Scientist: The target is 2-amino-4-hydroxy-6-hydroxymethyldihydropteridine pyrophosphokinase from Betaproteobacteria.

Target sequence: MRDPVTAYVALGANLGDALQTVLLALDALAMLPGTRVTGRSRLYRTAPYEAQGPDFINAVAQIETRLSAPALLDALQALEQLAGRQRPYVNAPRTLDLDLLIYGQASMSSPRLTLPHPRWHERAFVLRPLADLAPGWVTAEDWARVADQTIGVLPEPPP

Starting minibinder: QEVDLSKYEGPPLLYDAENLDVVKGKPKLKSITAPVIKQSEDFALVVVEDEDGNPVLALFRKKR

Modelled complex:
């Protein structure tokens, strides 16, 4: 049995009911075998790049998991399919993105996976929710880099 | 505790029970219920068997 590792997963959605999609995905993360959600950030809203289409809803989850990094990545990809559907029909649009940001102390670079995630420090929609859970990961330089990116925090979702 | 699998939809995610690696294939369901490891409003992680009769974990999404 593998010892638990603390990991951080970024969640994002902007199609369909994006808020409900993110909430459903947080629930799905907690249901992975050997995995607990040990923290969830506030939910954030950002405008799409060219001000077209629905706003994005973003969050970060802190998990403890016995899944290996490759197994977790496989699980996240599968959860994008399972949790991203709004209705149970073939070819339903998929709106959910799940990104593995940090997996314990791991540092790796491969065609499939780079840890820590190579561009997480460039996006307020990752840095803000990550800082809700693990402010020590976000530096003053990170905050300065994203200072001009518009982002809002959402009130806690209804039950 | 057991859950009613007829309340769930789509292909589940499968995991080997010992190492928690993702496995391919489909469960061979002997009953409309299965022992639950954990569940939520929208998902259940249950114990089922693969086609060879070996125990695997399956993550199902509930129907509405």
């Amino acid at each position: 049995m593998r010892d638990p590792v603390t990991a951080y997963v970024a969640l994002g959605a902007n199609l369909g009911d994006a808020l409900q999609t993110v909430l459903l995905a947080l629930d799905a993360l907690a249901m992975l075998p050997g995995t607990r959600v040990t923290g969830r950030s506030r939910l954030y809203r950002t405008a799409p790049y060219e001000a077209q289409g629905p706003d994005f809803i973003n969050a970060v989850a802190q998990i403890e998991t016995r899944l290996s990094a490759p197994a977790l990545l496989d699980a996240l990809q599968a959860l994008e399919q399972l949790a991203g559907r709004q209705r149970p029909y073939v070819n339903a649009p998929r709106t959910l993105d799940l990104d593995l940001l940090i997996y314990g102390q791991a540092s790796m670079s491969s065609p499939r996976l780079t840890l820590p995630h190579p561009r997480w420090h460039e996006r307020a929609f990752v840095l803000r929710p990550l800082a809700d859970l693990a402010p020590g990961w976000v530096t003053a330089e990170d905050w300065a880099r994203v200072a001009d990116q518009t982002i809002g925090v959402l009130p806690e979702p209804p039950p | 505790q057991e859950v009613d699998l007829s309340k769930y939809e789509g292909p589940p995610l499968l995991y080997d029970a010992e190492n928690l690696d993702v496995v391919k294939g489909k469960p061979k369901l002997k009953s409309i219920t299965a022992p639950v490891i954990k569940q939520s409003e929208d998902f259940a992680l249950v114990v089922v068997e693969d086609e060879d009769g070996n125990p695997v974990l399956a993550l199902f999404r509930k129907k509405r």

Colleague: All structures and outcomes here are computed predictions rather than measurements, so real binding may differ.

Scientist: What does D42N do in the binder?

Colleague: It ranks higher and is carried forward. In this loop, D42 rests against target L24 with its negative charge close to target D27. Asparagine keeps the L24 contact and hydrogen bonds to D27, and the relief of charge repulsion probably helps. Elsewhere, binder Y15 reaches target A75, while binder N19 and D21 engage target R2.

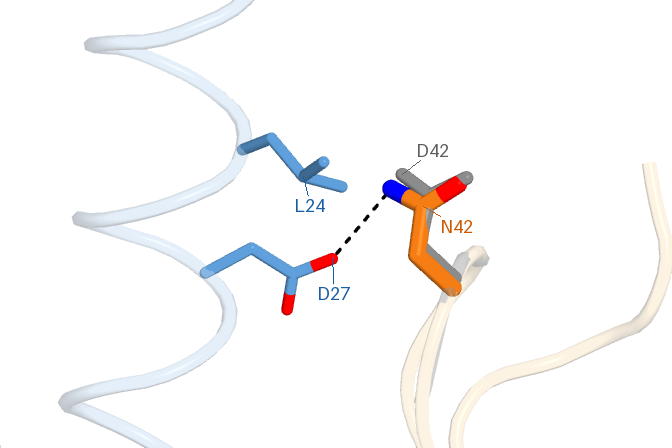
D42N beside target L24 and D27, with the old side chain gray, the new one orange and target residues blue. These views use one predicted model apiece and draw its polar contacts as dashes; some don't hold up in repeat predictions, and the text doesn't count them.

Scientist: With N42 in place, how does F43M fare?

Colleague: It is a large predicted loss. From strand 5, the binder's phenylalanine spans target L24, D27, A28, M31 and L82. Methionine reaches only A28 and M31, and binder S40 loses its hydrogen bond to target D27. A thin, flexible chain seems unable to cover this helical surface as the ring does.

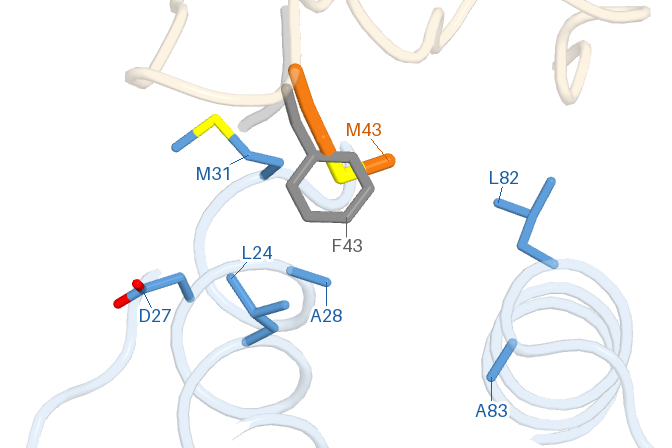
F43M with target L24, D27, A28, M31 and L82.

Scientist: What about F43L/L57K?

Colleague: The pair ranks lower than the best design so far. Leucine retains the ring's partners except target L82. On binder strand 6, L57 only grazes target P33, and lysine finds no lasting contact. The smaller side chain at 43 or the new charge at 57 could be responsible.

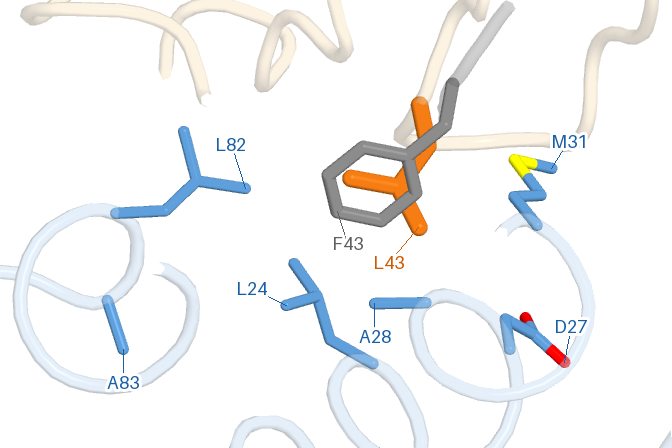
F43L among target L24, D27, A28, M31 and L82.

Scientist: And the substitution L20R?

Colleague: That makes a far poorer predicted binder. The binder's loop leucine lies against target P33 and L67, and with arginine the binder has no reliable placement. A long, charged side chain presumably suits that nonpolar patch badly.

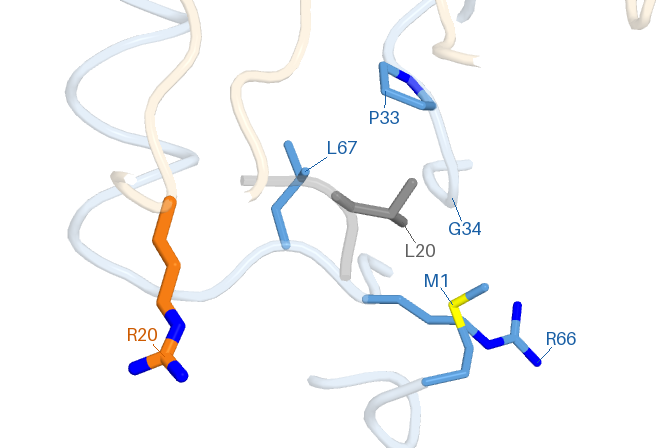
L20R laid onto the earlier design's pose, near target P33, R66 and L67.

Scientist: What happens with N42H?

Colleague: The ranking is about unchanged, so N42 stays. Histidine still touches target L24 but gives up the hydrogen bonds to target D27. Since that costs so little, the benefit of D42N probably comes mainly from removing the negative charge.

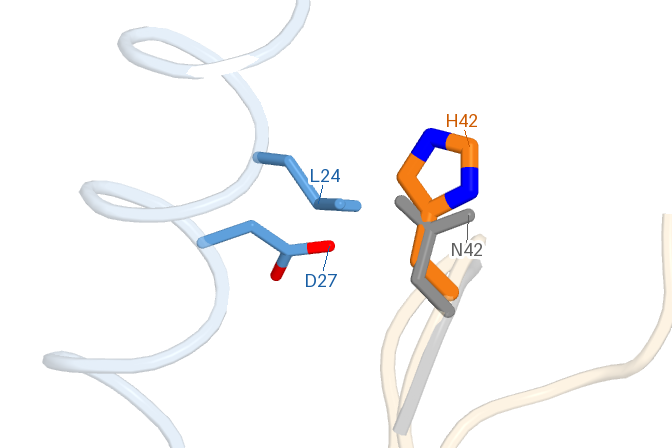
N42H next to target L24 and D27.

Scientist: How does K38W compare?

Colleague: It ranks far lower. From binder strand 4, lysine lies along target M31 and hydrogen bonds to the backbone of target A30, L32 and T35, where a helix ends. Tryptophan leaves the binding position uncertain. Its bulky ring likely cannot replace an amino group that donates hydrogen bonds in several directions.

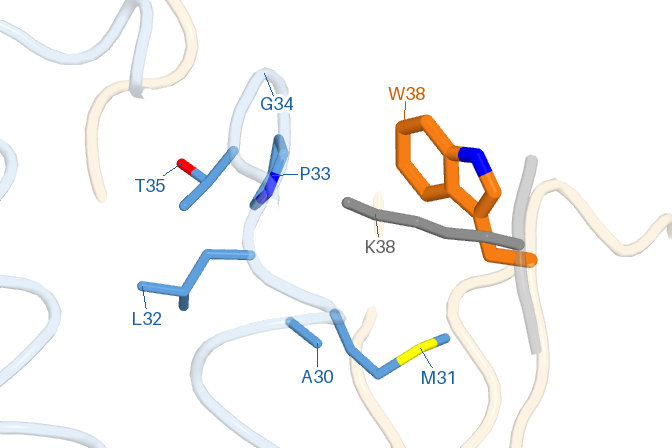
K38W with target A30, M31, L32 and T35.

Scientist: What comes of L13I?

Colleague: A predicted gain, and it joins D42N in the best design so far. Going into this round, L13 on binder strand 2 touches target A78 and L79. Isoleucine also reaches target L82, and binder V22 takes over target A75 from binder Y15, although the contacts with target R2 disappear. Isoleucine branches near the backbone, which suits strands and may fit this helix face better.

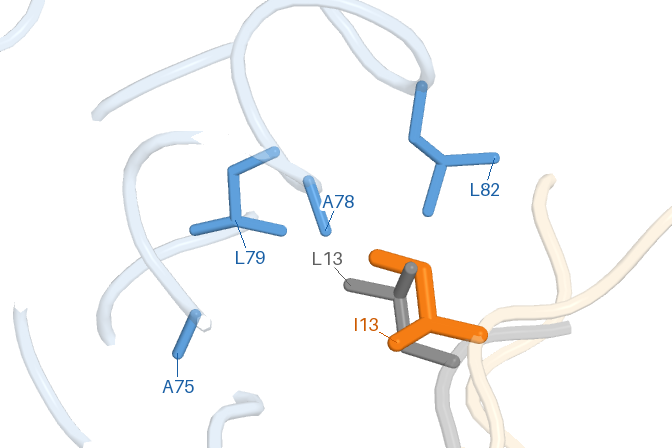
L13I facing target A75, A78, L79 and L82.

Scientist: On that background, what does F43W do?

Colleague: The variant is a poorer predicted binder. Tryptophan keeps all of phenylalanine's partners and adds a hydrogen bond to the backbone of target L24. However, binder L59 and R61 both lose touch with target L82. The larger ring may disturb its neighbors enough to outweigh the new bond.

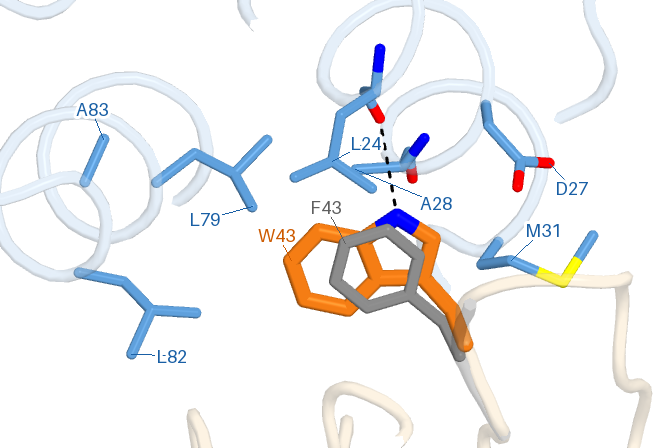
F43W amid target L24, D27, A28, M31 and L82.

Scientist: How about Y15R/L45F?

Colleague: Together they bring a large predicted loss. Binder Y15 and L45, on strands 2 and 5, both lean on target P33, and the variant has no dependable binding position. Charge beside the proline or crowding by the new ring could explain it, but this round cannot separate them.

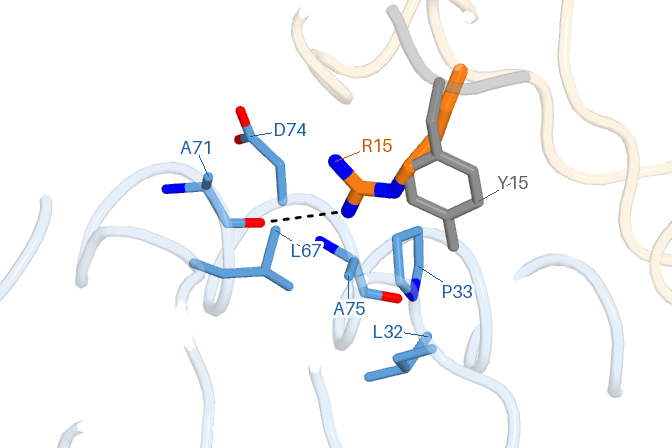
Y15R near target P33, L67, D74 and A75.

Scientist: Where does K38W/R61D rank?

Colleague: Far lower, with no trustworthy arrangement of the complex. It removes the lysine that bonds to the target backbone, along with the arginine on binder strand 6 that touches target L82 and bonds to its backbone. K38W alone is already very costly, so the effect of R61D remains unknown.

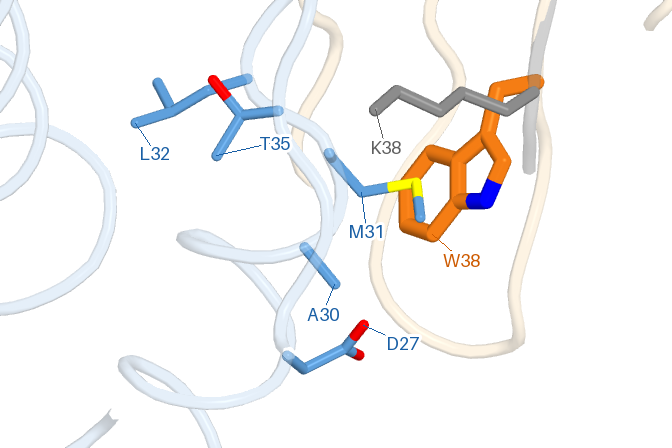
K38W laid onto the earlier design's pose, beside target A30, M31, L32 and T35.

Scientist: What is the result of L59R?

Colleague: It is a far poorer predicted binder. L59, on binder strand 6, bridges target M31 and L82, which belong to separate helices. The arginine variant cannot be placed with confidence, plausibly because it would have to bury a charge among those greasy side chains.

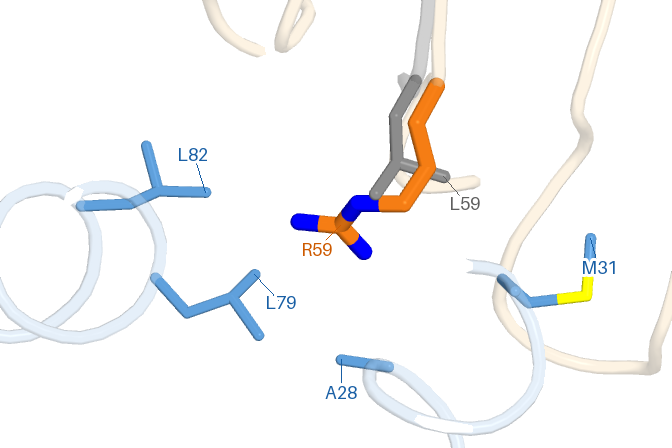
L59R with target A28, M31, L79 and L82.

Scientist: And Y15F/V47L?

Colleague: This pair ranks higher, and both substitutions are carried forward. Without tyrosine's hydroxyl, binder F15 keeps target P33 and adds target A75. Position 47, on binder strand 5, has no stable target contact before or after. Binder L57 settles against target P33, while binder I13, F43 and L59 lose target L82. The less polar ring may suit this patch, or L47 may adjust the binder's own packing, but neither can be credited alone.

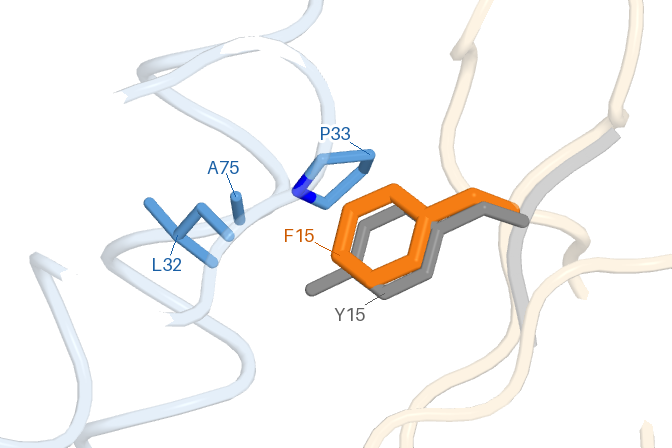
Y15F beside target L32, P33 and A75.

Scientist: From there, what does N19T/P27A do in the binder?

Colleague: It ranks about level and is not kept. Both positions lie in binder loops with no persistent target contact, whichever residue is present. Binder I13, F43 and L59 regain target L82, and L59 loses target M31, with no clear net effect.

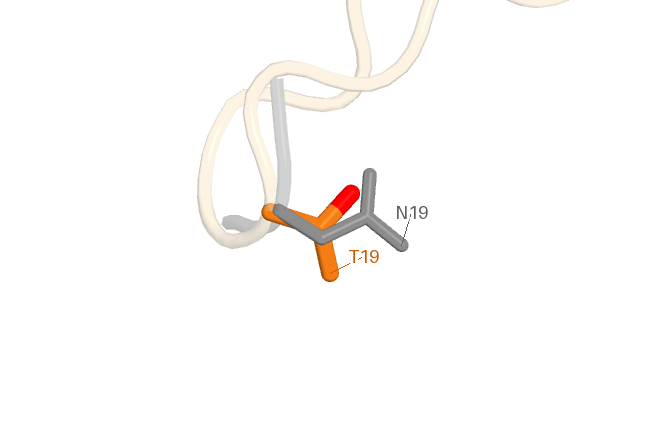
N19T, with no target residue close enough to be drawn.

Scientist: How does P11E fare?

Colleague: There is essentially no predicted change, so proline stays. Either residue in this binder loop only brushes target L82, which suggests that the new charge can remain in water. Binder I13, F43 and L59 again recover target L82, while binder N42 loses its backbone hydrogen bond to target D27.

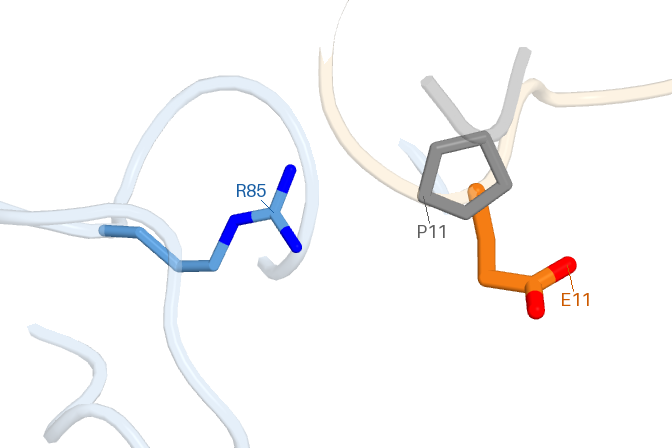
P11E shown with target R85.

Scientist: What about L59D?

Colleague: The predicted loss is large. In the best design so far, binder L59 rests on target M31, and aspartate leaves the complex without a reliable arrangement. Both a positive and a negative residue fare badly here, so the position appears to need a nonpolar side chain.

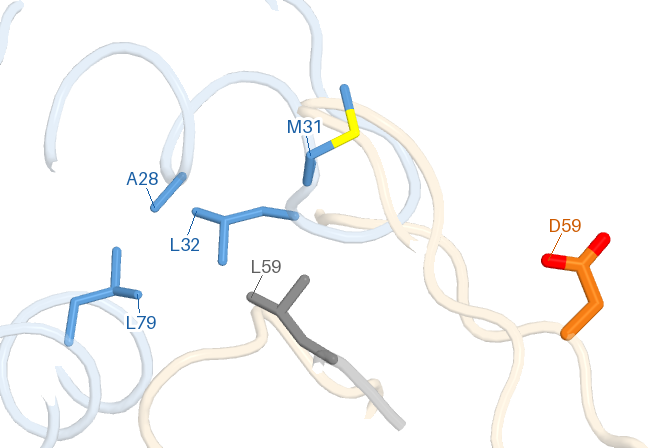
L59D laid onto the earlier design's pose, near target A28, M31, L32 and L79.

Scientist: What follows from V22P/L45Q?

Colleague: The design ranks lower. In the binder loop, valine touches target D74 and A75, whereas proline touches A71 and D74. Binder Q45 keeps leucine's contact with target P33 and adds a hydrogen bond to the backbone of target M31. The contacts alone do not explain the drop. Proline may constrain the loop, or partly burying glutamine may cost more than its bond returns.

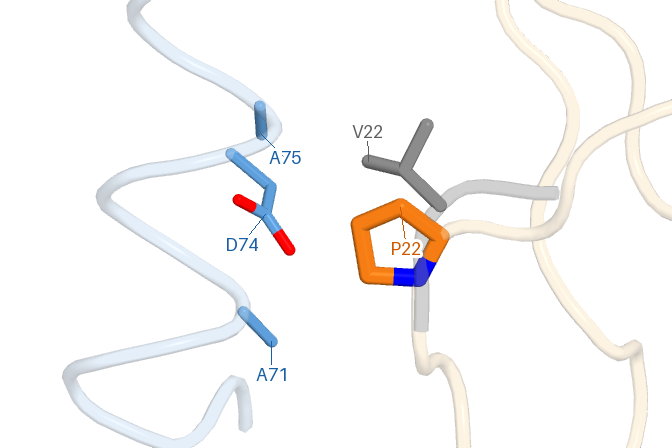
V22P against target A71, D74 and A75.

Scientist: And F15L/V22N?

Colleague: That gives a far poorer predicted binder. Binder L15 still meets target P33 and binder N22 still meets target D74, but both lose target A75. Renewed contacts with target L82 do not make up the difference. Nonpolar cover around A75 may matter, though the share of each substitution is unclear.

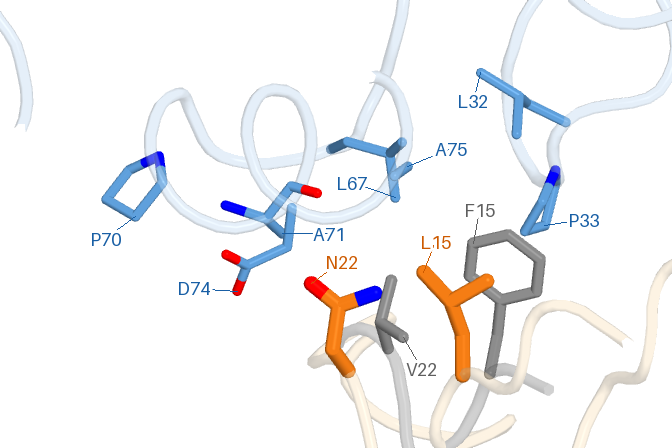
F15L/V22N with target P33, L67, A71, D74 and A75.

Scientist: How does I13Y compare?

Colleague: It ranks far lower. Binder I13 sits on target A78 and L79. Tyrosine keeps A78 but trades L79 for target Q81 and L82, and binder R61 bonds to the L82 backbone. Leucine and isoleucine both reach L79, so the ring may be too large to settle in the same spot.

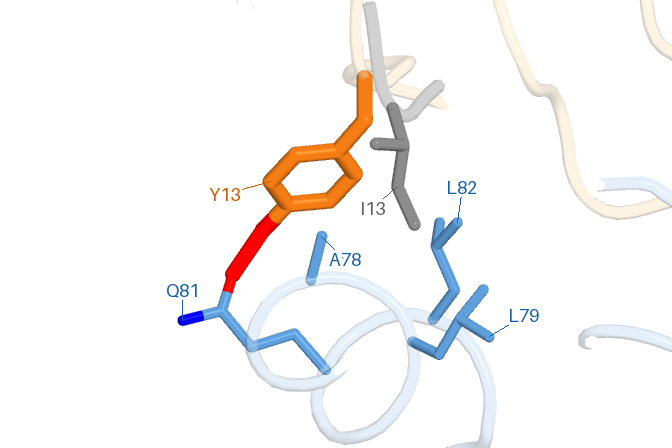
I13Y alongside target A78, L79, Q81 and L82.

Scientist: Which design is best overall?

Colleague: The one carrying L13I/Y15F/D42N/V47L. It is a far better predicted binder than the start, and its interface is modelled with confidence.

Its sequence: QEVDLSKYEGPPILFDAENLDVVKGKPKLKSITAPVIKQSENFALVLVEDEDGNPVLALFRKKR

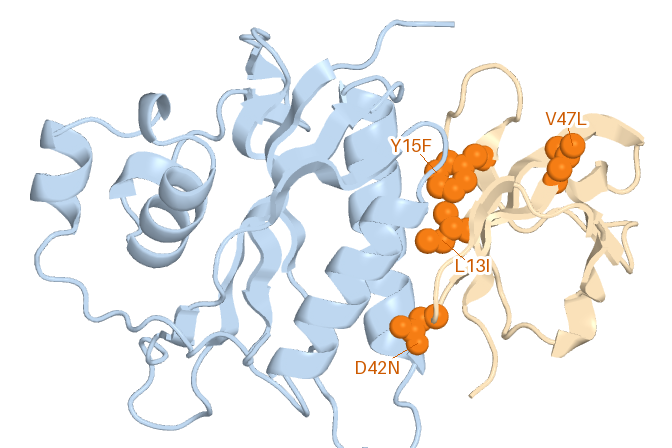
The whole final complex, with the target pale blue, the binder pale orange and side chains that differ from the start as orange spheres.

Scientist: What does this target want from a binder?

Colleague: The predictions favor well-fitted nonpolar side chains across its helices and the loop around target P33. Binder position 43 does best with phenylalanine, covering target L24, D27, A28 and M31. Position 59 favors leucine against target M31, and position 13 isoleucine against target A78 and L79. Binder F15, L20, L45 and L57 surround target P33, while binder F15 and V22 cover target A75. Within that group, only L20 is changed on its own, so the evidence for the others is less direct.

Among polar residues, the predictions favor lysine at binder position 38, bonding to the backbone of target A30, L32 and T35, and an uncharged residue at binder position 42, beside target D27. They disfavor an acid at 42, arginine at 20, either charge at 59, methionine at 43, and bulky replacements such as tyrosine at 13 or tryptophan at 38 or 43. An extra hydrogen bond or more contact with target L82 does not reliably bring a predicted gain, so keeping the lysine and the close nonpolar fit appears to matter more.